User: What is the target, and what does the binder start from?

Expert: The target is an HTH arsR-type domain-containing protein, or possibly one domain of it, and the binder is a 65-residue minibinder.

Target sequence: MNLPRPIPAELAELIAARLRVIGDPTRIRLLDVLRDGEQSVQQLTEALGTSQQNASKHLGVLHAAGIVSRRKEGTSAFYAVADKTVYELCEQVCGSLHAQFAELTALVEGAGPVTPARRAG

Starting binder sequence: PSRSELEELLKYLEDRKDEVQDFYDEIDAGSDELDEDDKRILAVLQDIIDELQSAIDAVKEELAQ

This is the structural model for those sequences.
């Protein structure tokens, strides 16, 4: 599906809101662990090294947004990815960042220090 | 979509909005002091609630035709 041109203002608001759901380091790390399949809240907290309360809040946000599904079993909650397109988004952003960092690295290494004049100096 | 399908969609959206609102209220009421992370979470949940309300309004408008 291609973005309309121009993007209607209402659609821009929806896209921005979805990006704000995903745009949190804790939620990105939770989604990363969930690549391995369904995980309990305990497994997710251990993987991230965060409190169970903190992980549960962020998982609740992802669940409210429909990005993960939740299954309760006794006193335990289990989560799985429901919308795998979030990984495609993260991969595109990662690729963009990698290309940008590679360009900056090439500039630093190609010039030596940013001041190759230090070599002349 | 049939009127019956729209009524089912409306019920689903309203139930889901209520569920997200309950979660919002739990976070908002669950601490004597909201830290900055909680404030950001509440803001995102409010976005989701607003989106659900907009969808609810659109379905109601369709049903009124």
């Amino acid at each position: 599906m291609n973005l309309p041109r121009p993007i209607p203002a209402e659609l821009a608001e929806l896209i921005a809101a979805r990006l704000r759901v995903i745009g949190d380091p804790t939620r990105i790390r939770l989604l990363d662990v969930l690549r391995d399949g369904e995980q309990s809240v305990q497994q997710l907290t251990e993987a991230l090294g965060t409190s169970q309360q903190n992980a549960s809040k962020h998982l609740g946000v992802l669940h409210a947004a429909g990005i993960v599904s939740r299954r309760k079993e006794g006193t335990s909650a289990f989560y799985a990815v429901a919308d795998k397109t979030v990984y495609e988004l993260c991969e595109q952003v990662c690729g963009s960042l990698h290309a940008q960092f590679a360009e900056l690295t090439a500039l630093v290494e190609g010039a030596g220090p940013v001041t190759p004049a230090r070599r002349a100096g | 979509p049939s009127r019956s399908e729209l009524e089912e969609l409306l019920k689903y959206l309203e139930d889901r909005k209520d569920e997200v609102q309950d979660f919002y209220d739990e976070i908002d009421a669950g601490s004597d002091e909201l830290d900055e992370d909680d404030k950001r979470i509440l803001a995102v949940l409010q976005d989701i609630i607003d989106e659900l309300q907009s969808a609810i309004d659109a379905v109601k408008e369709e049903l009124a035709q």

Every structure and binding effect here, however plausible, is computed rather than measured.

User: What is the site like?

Expert: It is mostly helical. The target's Leu14, Ala17, Val21, Val61, Ala64 and Ala65 offer nonpolar surface, accompanied by polar residues such as Arg20, Asp24, Arg27, Lys57, His58 and Arg70. The binder meets it with Arg16, Glu19, Val20 and Phe23 from its first helix, and Asp37, Asp38, Ile41, Val44, Leu45, Asp47, Ile48 and Glu51 from its second. This design is our first template, the best so far, against which each mutant is judged.

User: If D37E/L45N/E51Q were made, would you expect a stronger or weaker binder?

Expert: Much weaker, by prediction, with no reliable binding arrangement. In the template, binder Asp37 hydrogen-bonds to target His58, Leu45 rests against target Val61, and Glu51 against target Leu14. Putting polar asparagine against valine is a plausible cost, but the changes cannot be separated here.

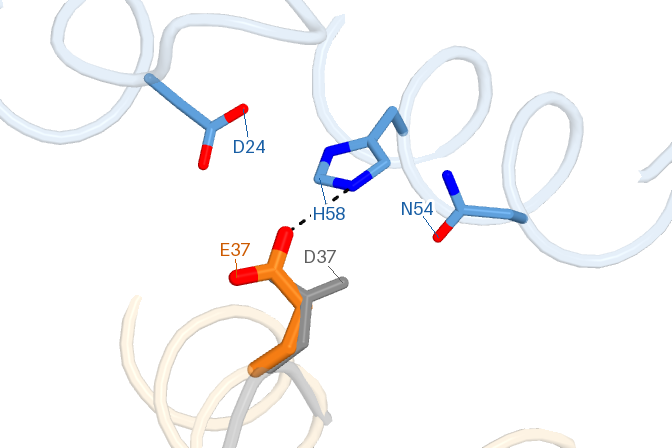
D37E near target Asp24, Asn54 and His58, with the old side chain gray, the new one orange and target residues blue. Throughout, dashed lines are the polar contacts of just the one model drawn; some don't hold up in repeat predictions, and the text doesn't count them.

User: Does the S4A/D37E mutant retain less predicted affinity than the template?

Expert: No, it retains about the same. Binder position 4 has no lasting target contact either way. Glu37 keeps the hydrogen bond to target His58, also leans on that residue, and avoids the close approach to negatively charged target Asp24. Glutamate seems tolerated, which points to L45N or E51Q in the previous mutant.

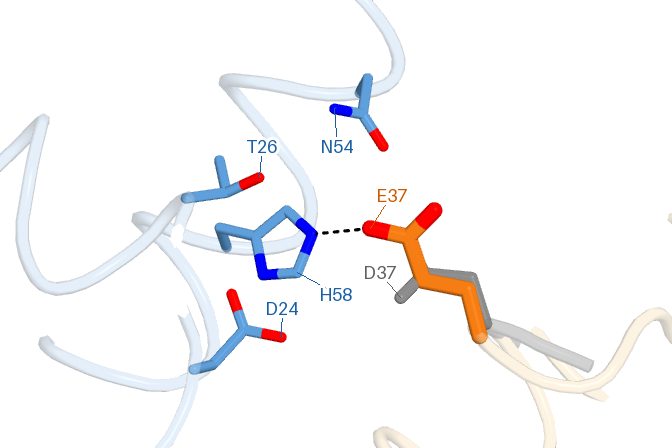
D37E with target Asp24, Thr26, Asn54 and His58.

User: Can you tell me whether R16M/I41L/E51M improves or worsens predicted binding?

Expert: It worsens it greatly, and the binder's placement becomes uncertain. Methionine cannot reproduce the hydrogen bond from binder Arg16 to the backbone of target Ala64. Binder Ile41 fits against target Lys57, His58 and Val61, where leucine's different branching may sit poorly. Met51 also replaces the glutamate touching target Leu14, so no single cause stands out.

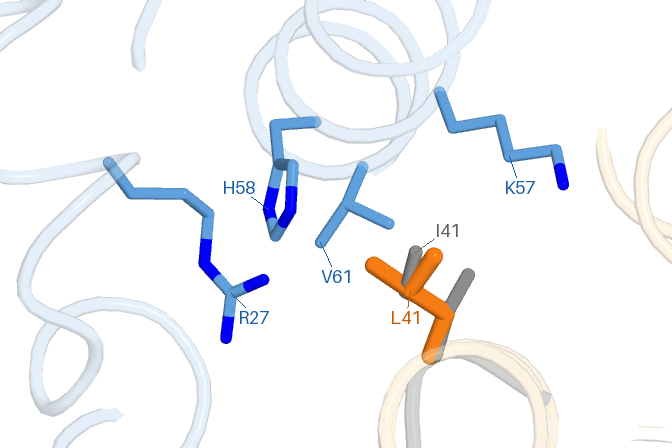
I41L among target Arg27, Lys57, His58 and Val61.

User: Would D37E/I41R make a stronger or weaker binder?

Expert: A far weaker one is predicted, without a dependable complex. Since D37E is tolerated alongside S4A, I41R is the likely cause. It replaces compact, nonpolar packing with a long, positive side chain near target Lys57 and Arg27, which are positive themselves.

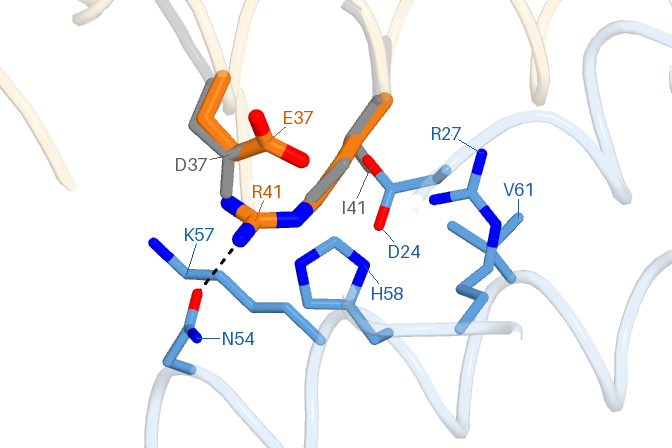
I41R and D37E with target Asp24, Arg27, Lys57, His58 and Val61.

User: Does E19L/F23V/D37E retain less affinity than the template?

Expert: Yes, far less in the prediction, which finds no convincing fit. Leucine cannot form binder Glu19's salt bridge with target Arg70, and valine is probably too short to cover target Lys57, Gly60 and Val61 as binder Phe23 does. Either loss could matter more than the apparently harmless D37E.

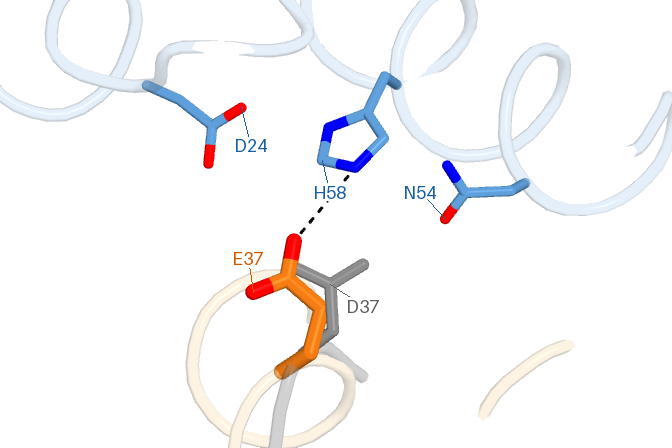
D37E beside target Asp24, Asn54 and His58.

User: Does R16E/D47T improve or worsen binding?

Expert: It worsens predicted binding. Binder Glu16 lets go of the target, losing arginine's hydrogen bond to the Ala64 backbone. Binder Thr47 still touches target Ala17 but lacks aspartate's salt bridge with target Arg20. Both polar links may contribute.

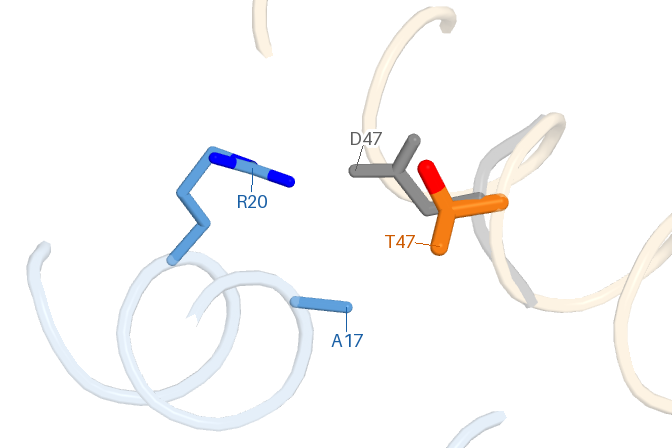
D47T next to target Ala17 and Arg20.

User: If V20T/L52Y were made, would you call the result stronger or weaker?

Expert: Stronger, as modelled, and it becomes the template. Binder Thr20 sits against target Ala64 as valine did. Leu52 had no regular target contact, whereas Tyr52 can reach out with its hydroxyl and hydrogen-bonds to the backbone of target Ala64. Binder Arg16 also gains a bond to the target His63 backbone, and Ile48 adds packing against target Val21. The tyrosine is a tempting explanation, though neither change is tested alone.

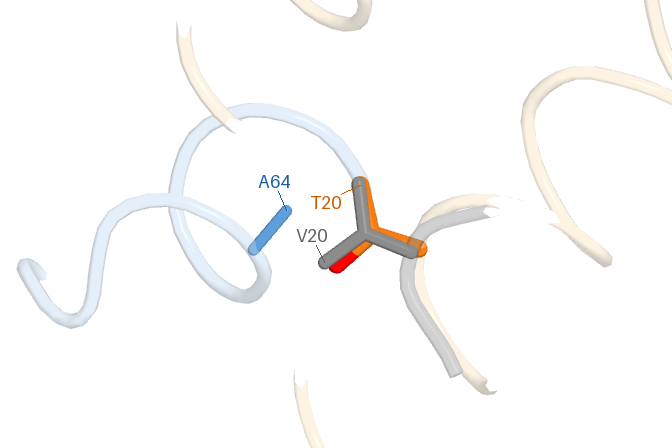
V20T beside target Ala64.

User: Does E8A/E14Q retain less affinity than this template?

Expert: No, its predicted affinity is about the same, and the template stays. Neither binder position engages the target consistently, before or after, so these two negative charges appear dispensable.

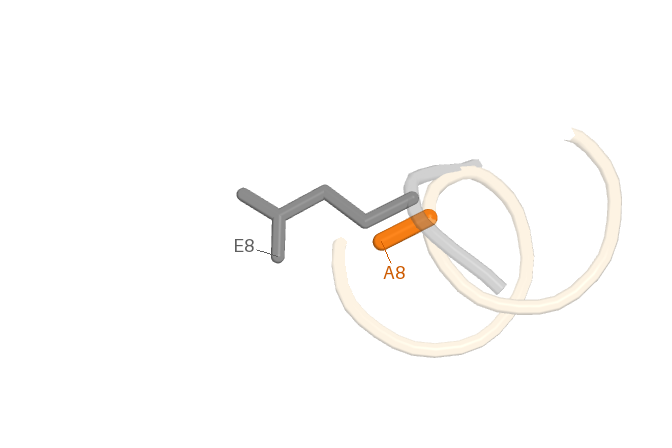
E8A, with no target residue close enough to be drawn.

User: Can you tell me whether I48Q/Y52N improves or worsens binding?

Expert: It worsens it sharply in the model. Binder Ile48 covers target Val21, Ala64 and Ala65, while polar Gln48 keeps only Ala65. Binder Asn52 loses tyrosine's backbone bond, probably for lack of reach, and Arg16 loses its bond to the target His63 backbone. This whole corner seems to loosen.

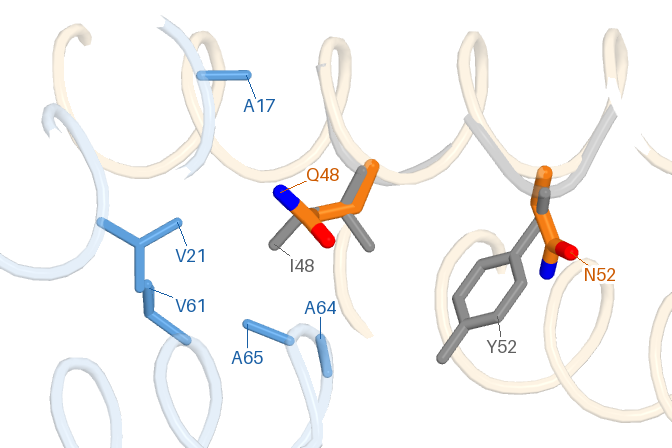
I48Q and Y52N with target Val21, Val61, Ala64 and Ala65.

User: Would F23Y/I41F be a stronger or weaker binder?

Expert: Much weaker, according to the prediction. Binder Tyr23 leaves target Lys57 and Val61, lying instead against Gly60, His63 and Ala64 and hydrogen-bonding to His63 and Arg70. Binder Phe41 keeps isoleucine's partners, but Asp37 loses its bond to target His58 and Val44 its contact with target Arg20. The bulkier side chains may push the binder out of position, at a cost the new hydrogen bonds do not repay.

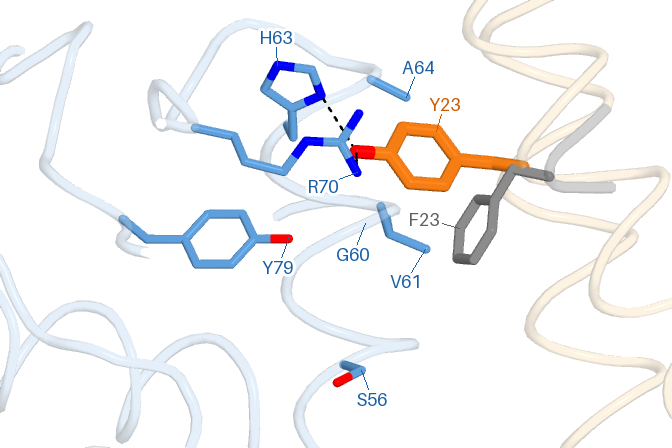
F23Y with target Gly60, Val61, His63, Ala64 and Arg70.

User: Does T20V/V44Y retain less affinity than the template?

Expert: Yes, much less is expected, and no trustworthy arrangement emerges. T20V restores the starting binder's valine, which is compatible with docking there, so suspicion falls on V44Y. Binder Val44 nestles against target Arg20 and Val21, probably leaving too little room for a ring.

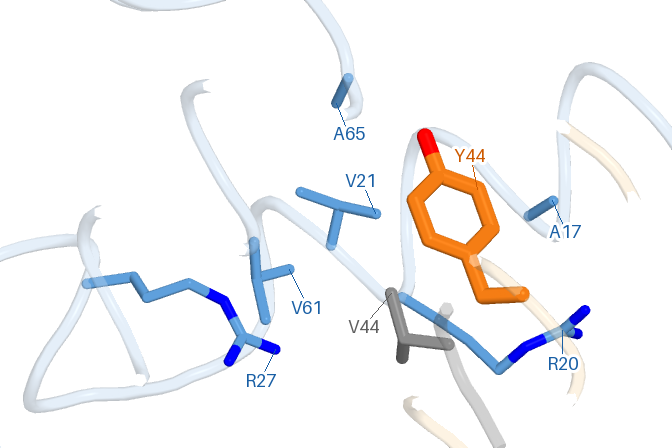
V44Y among target Arg20, Val21, Arg27 and Val61.

User: Does E19D/D38G/D47N improve or worsen binding?

Expert: It worsens computed binding considerably. The binder's salt bridges to target Arg70, Lys57 and Arg20 all disappear. The shorter Asp19 only grazes target His63 and Arg70, Gly38 has no side chain to offer, and neutral Asn47 just brushes target Ala17. Binder Val44 also slips off target Arg20. Reach may matter as well as charge, and glycine may unsettle the helix.

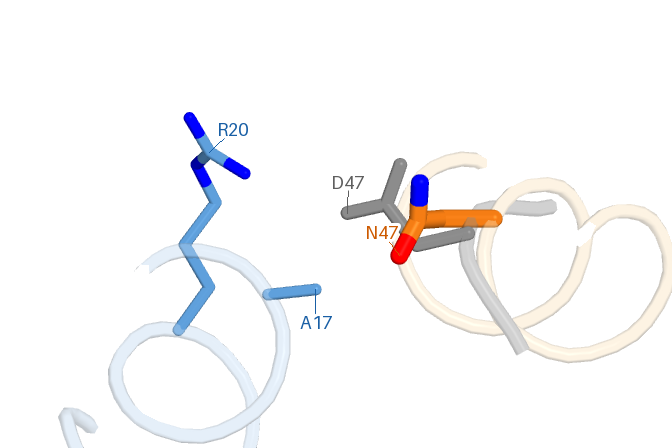
D47N near target Ala17 and Arg20.

User: If E19A/F23L/V44S were made, would it bind more strongly or weakly?

Expert: More weakly, by prediction. Binder Ala19 loses the salt bridge to target Arg70, and Leu23 keeps only target Gly60 from phenylalanine's footprint. Ser44 trades packing on target Arg20 and Val21 for a hydrogen bond to target Arg27. Elsewhere, binder Ile27 meets target Lys57, Asp37 bonds to target Asn54, and Ile48 reaches target Val61 as Ile41 leaves it. These rearrangements apparently fall short of replacing what is lost.

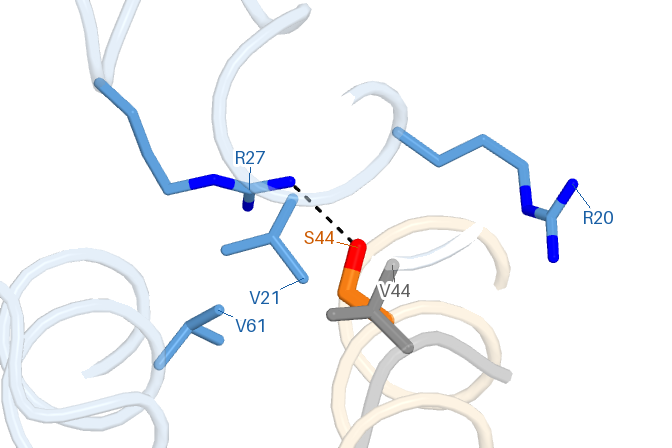
V44S with target Arg20, Val21, Arg27 and Val61.

User: Does E19A/D37V/I48V retain less affinity than the template?

Expert: Yes, it is predicted to retain less. The link to target Arg70 goes again, and binder Val37 cannot hydrogen-bond to target His58, only skimming it and Asn54. Binder Val48 holds target Ala64 and Ala65 but no longer reaches Val21. Each change removes something, so the cost may be shared.

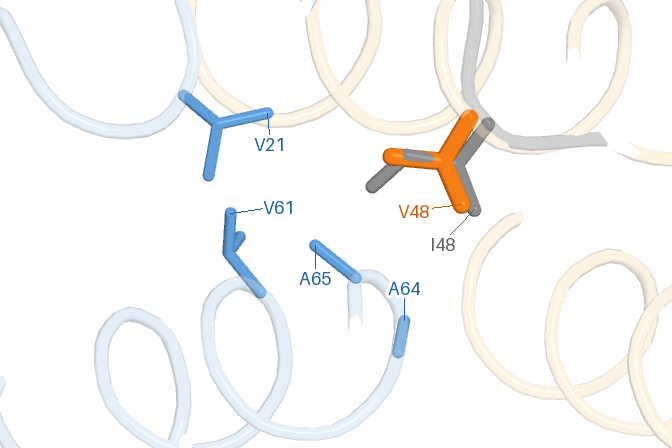
I48V beside target Val21, Val61, Ala64 and Ala65.

User: Can you tell me whether R16T/I41V/I48W improves or worsens binding?

Expert: It worsens it severely in the prediction, leaving no well-defined complex. Binder Thr16 is probably too short for arginine's bonds to the target's His63 and Ala64 backbone. Val41 trims the packing side chain beside target Val61, while Trp48 brings a large ring system to a spot that isoleucine already fills. Any of these could be responsible.

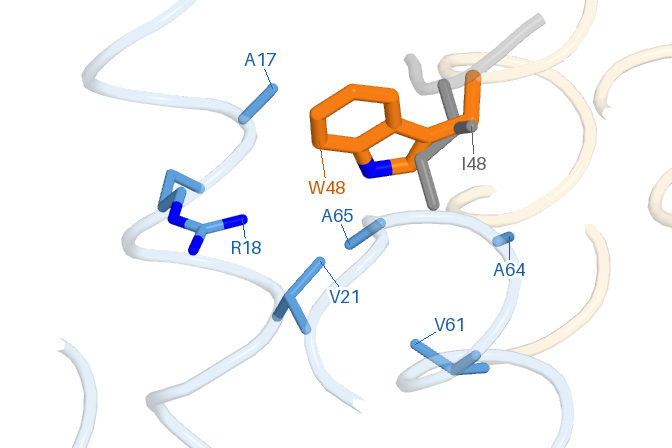
I48W among target Ala17, Arg18, Val21, Ala64 and Ala65.

User: Would you call D38S/D47L a stronger or weaker binder?

Expert: Far weaker, as computed. Binder Ser38 still hydrogen-bonds to target Lys57, and Leu47 still lies against target Ala17, but the salt bridges to Lys57 and Arg20 are gone. Binder Phe23 also loses target Val61. Neutral contacts seem a poor substitute for charge pairing here.

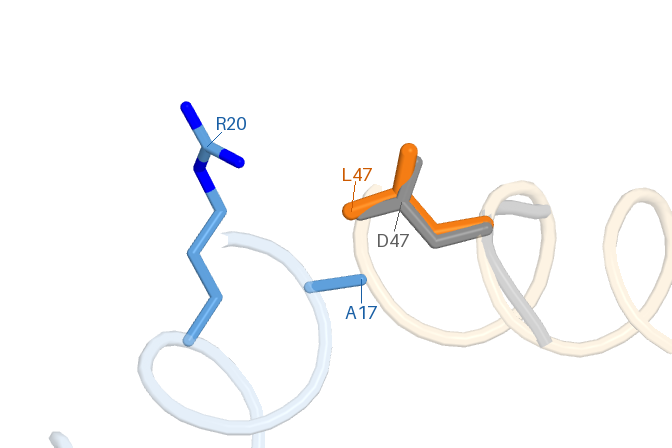
D47L next to target Ala17 and Arg20.

User: Does L9R/R40E/A55G retain less affinity than the template?

Expert: No, it is predicted to hold more, and it becomes the template. Binder Arg40 had no stable target contact, whereas Glu40 forms a salt bridge with target Arg27, despite lying near the like-charged target Asp24. Binder positions 9 and 55 make no lasting target contact before or after. The charge reversal is the likeliest source of the gain, but indirect help from the other changes cannot be excluded.

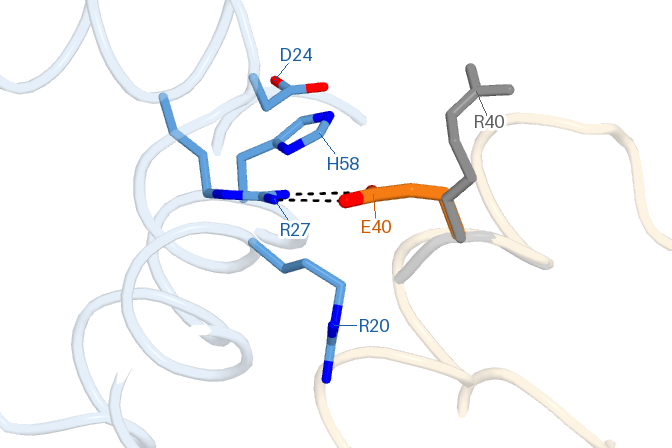
R40E with target Arg20, Asp24, Arg27 and His58.

User: Does V44I/D47L/I48Y improve or worsen binding?

Expert: It worsens modelled binding greatly. Binder Ile44 moves from target Arg20 and Val21 to Val61, and Leu47 gives up the Arg20 salt bridge, hardly touching the target. Tyr48 keeps isoleucine's partners. Binder Glu19 and Phe23 gain packing against target His63, and Phe23 against Arg70, but Phe23 leaves target Lys57 and Asp37 loses target His58. The added bulk may displace the binder.

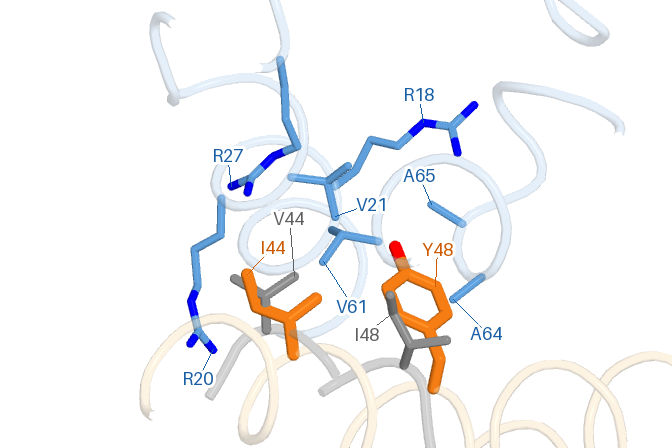
I48Y and V44I with target Arg20, Val21, Val61, Ala64 and Ala65.

User: If R16N/E19Q/D37K were made, would the result be stronger or weaker?

Expert: Much weaker, in the prediction. Binder Asn16 loses arginine's hydrogen bonds to target His63 and Ala64. Neutral Gln19 only grazes target His63 and Arg70, without the salt bridge. Binder Lys37 removes the like-charge pairing with target Asp24, but loses the His58 bond and just brushes target Asn54. Any relief of repulsion seems outweighed by the lost links.

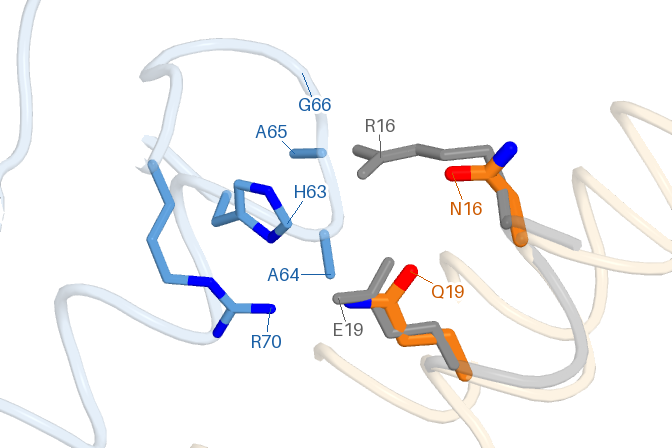
R16N and E19Q near target His63, Ala64, Gly66 and Arg70.

User: Which design is best overall?

Expert: The one carrying L9R/V20T/R40E/L52Y/A55G. Its predicted binding is far better than the starting design's, and its interface is modelled with confidence.

Final binder sequence: PSRSELEERLKYLEDRKDETQDFYDEIDAGSDELDEDDKEILAVLQDIIDEYQSGIDAVKEELAQ

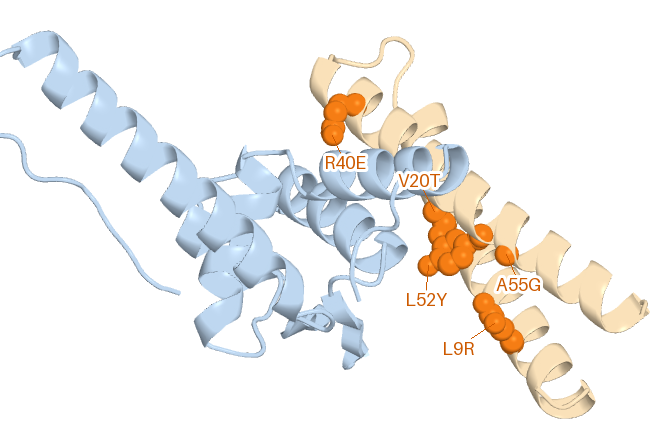
The final complex, with the target pale blue, the binder pale orange and side chains that differ from the start as orange spheres.

User: What does this target want from a binder?

Expert: The predictions favor a closely fitted nonpolar center, although most evidence comes from combined changes. Binder Phe23 and Ile41 cover the area around target Lys57 and Val61, with Leu45 also against Val61. Compact Val44 suits target Arg20 and Val21, and Ile48 spans target Val21, Ala64 and Ala65.

Around that center, they favor acidic side chains facing the target's positive ones: binder Glu19 with Arg70, Asp38 with Lys57, Glu40 with Arg27, and Asp47 with Arg20. Binder position 37 takes aspartate or glutamate to bond with target His58. Long hydrogen-bond donors, binder Arg16 and Tyr52, suit the target backbone around His63 and Ala64, with Thr20 packed alongside.

They argue against large rings at binder positions 41, 44 and 48, polar or charged replacements in the center, a smaller side chain at 23, and removing the salt bridges. Binder positions 4, 8 and 14, away from the interface, appear more forgiving.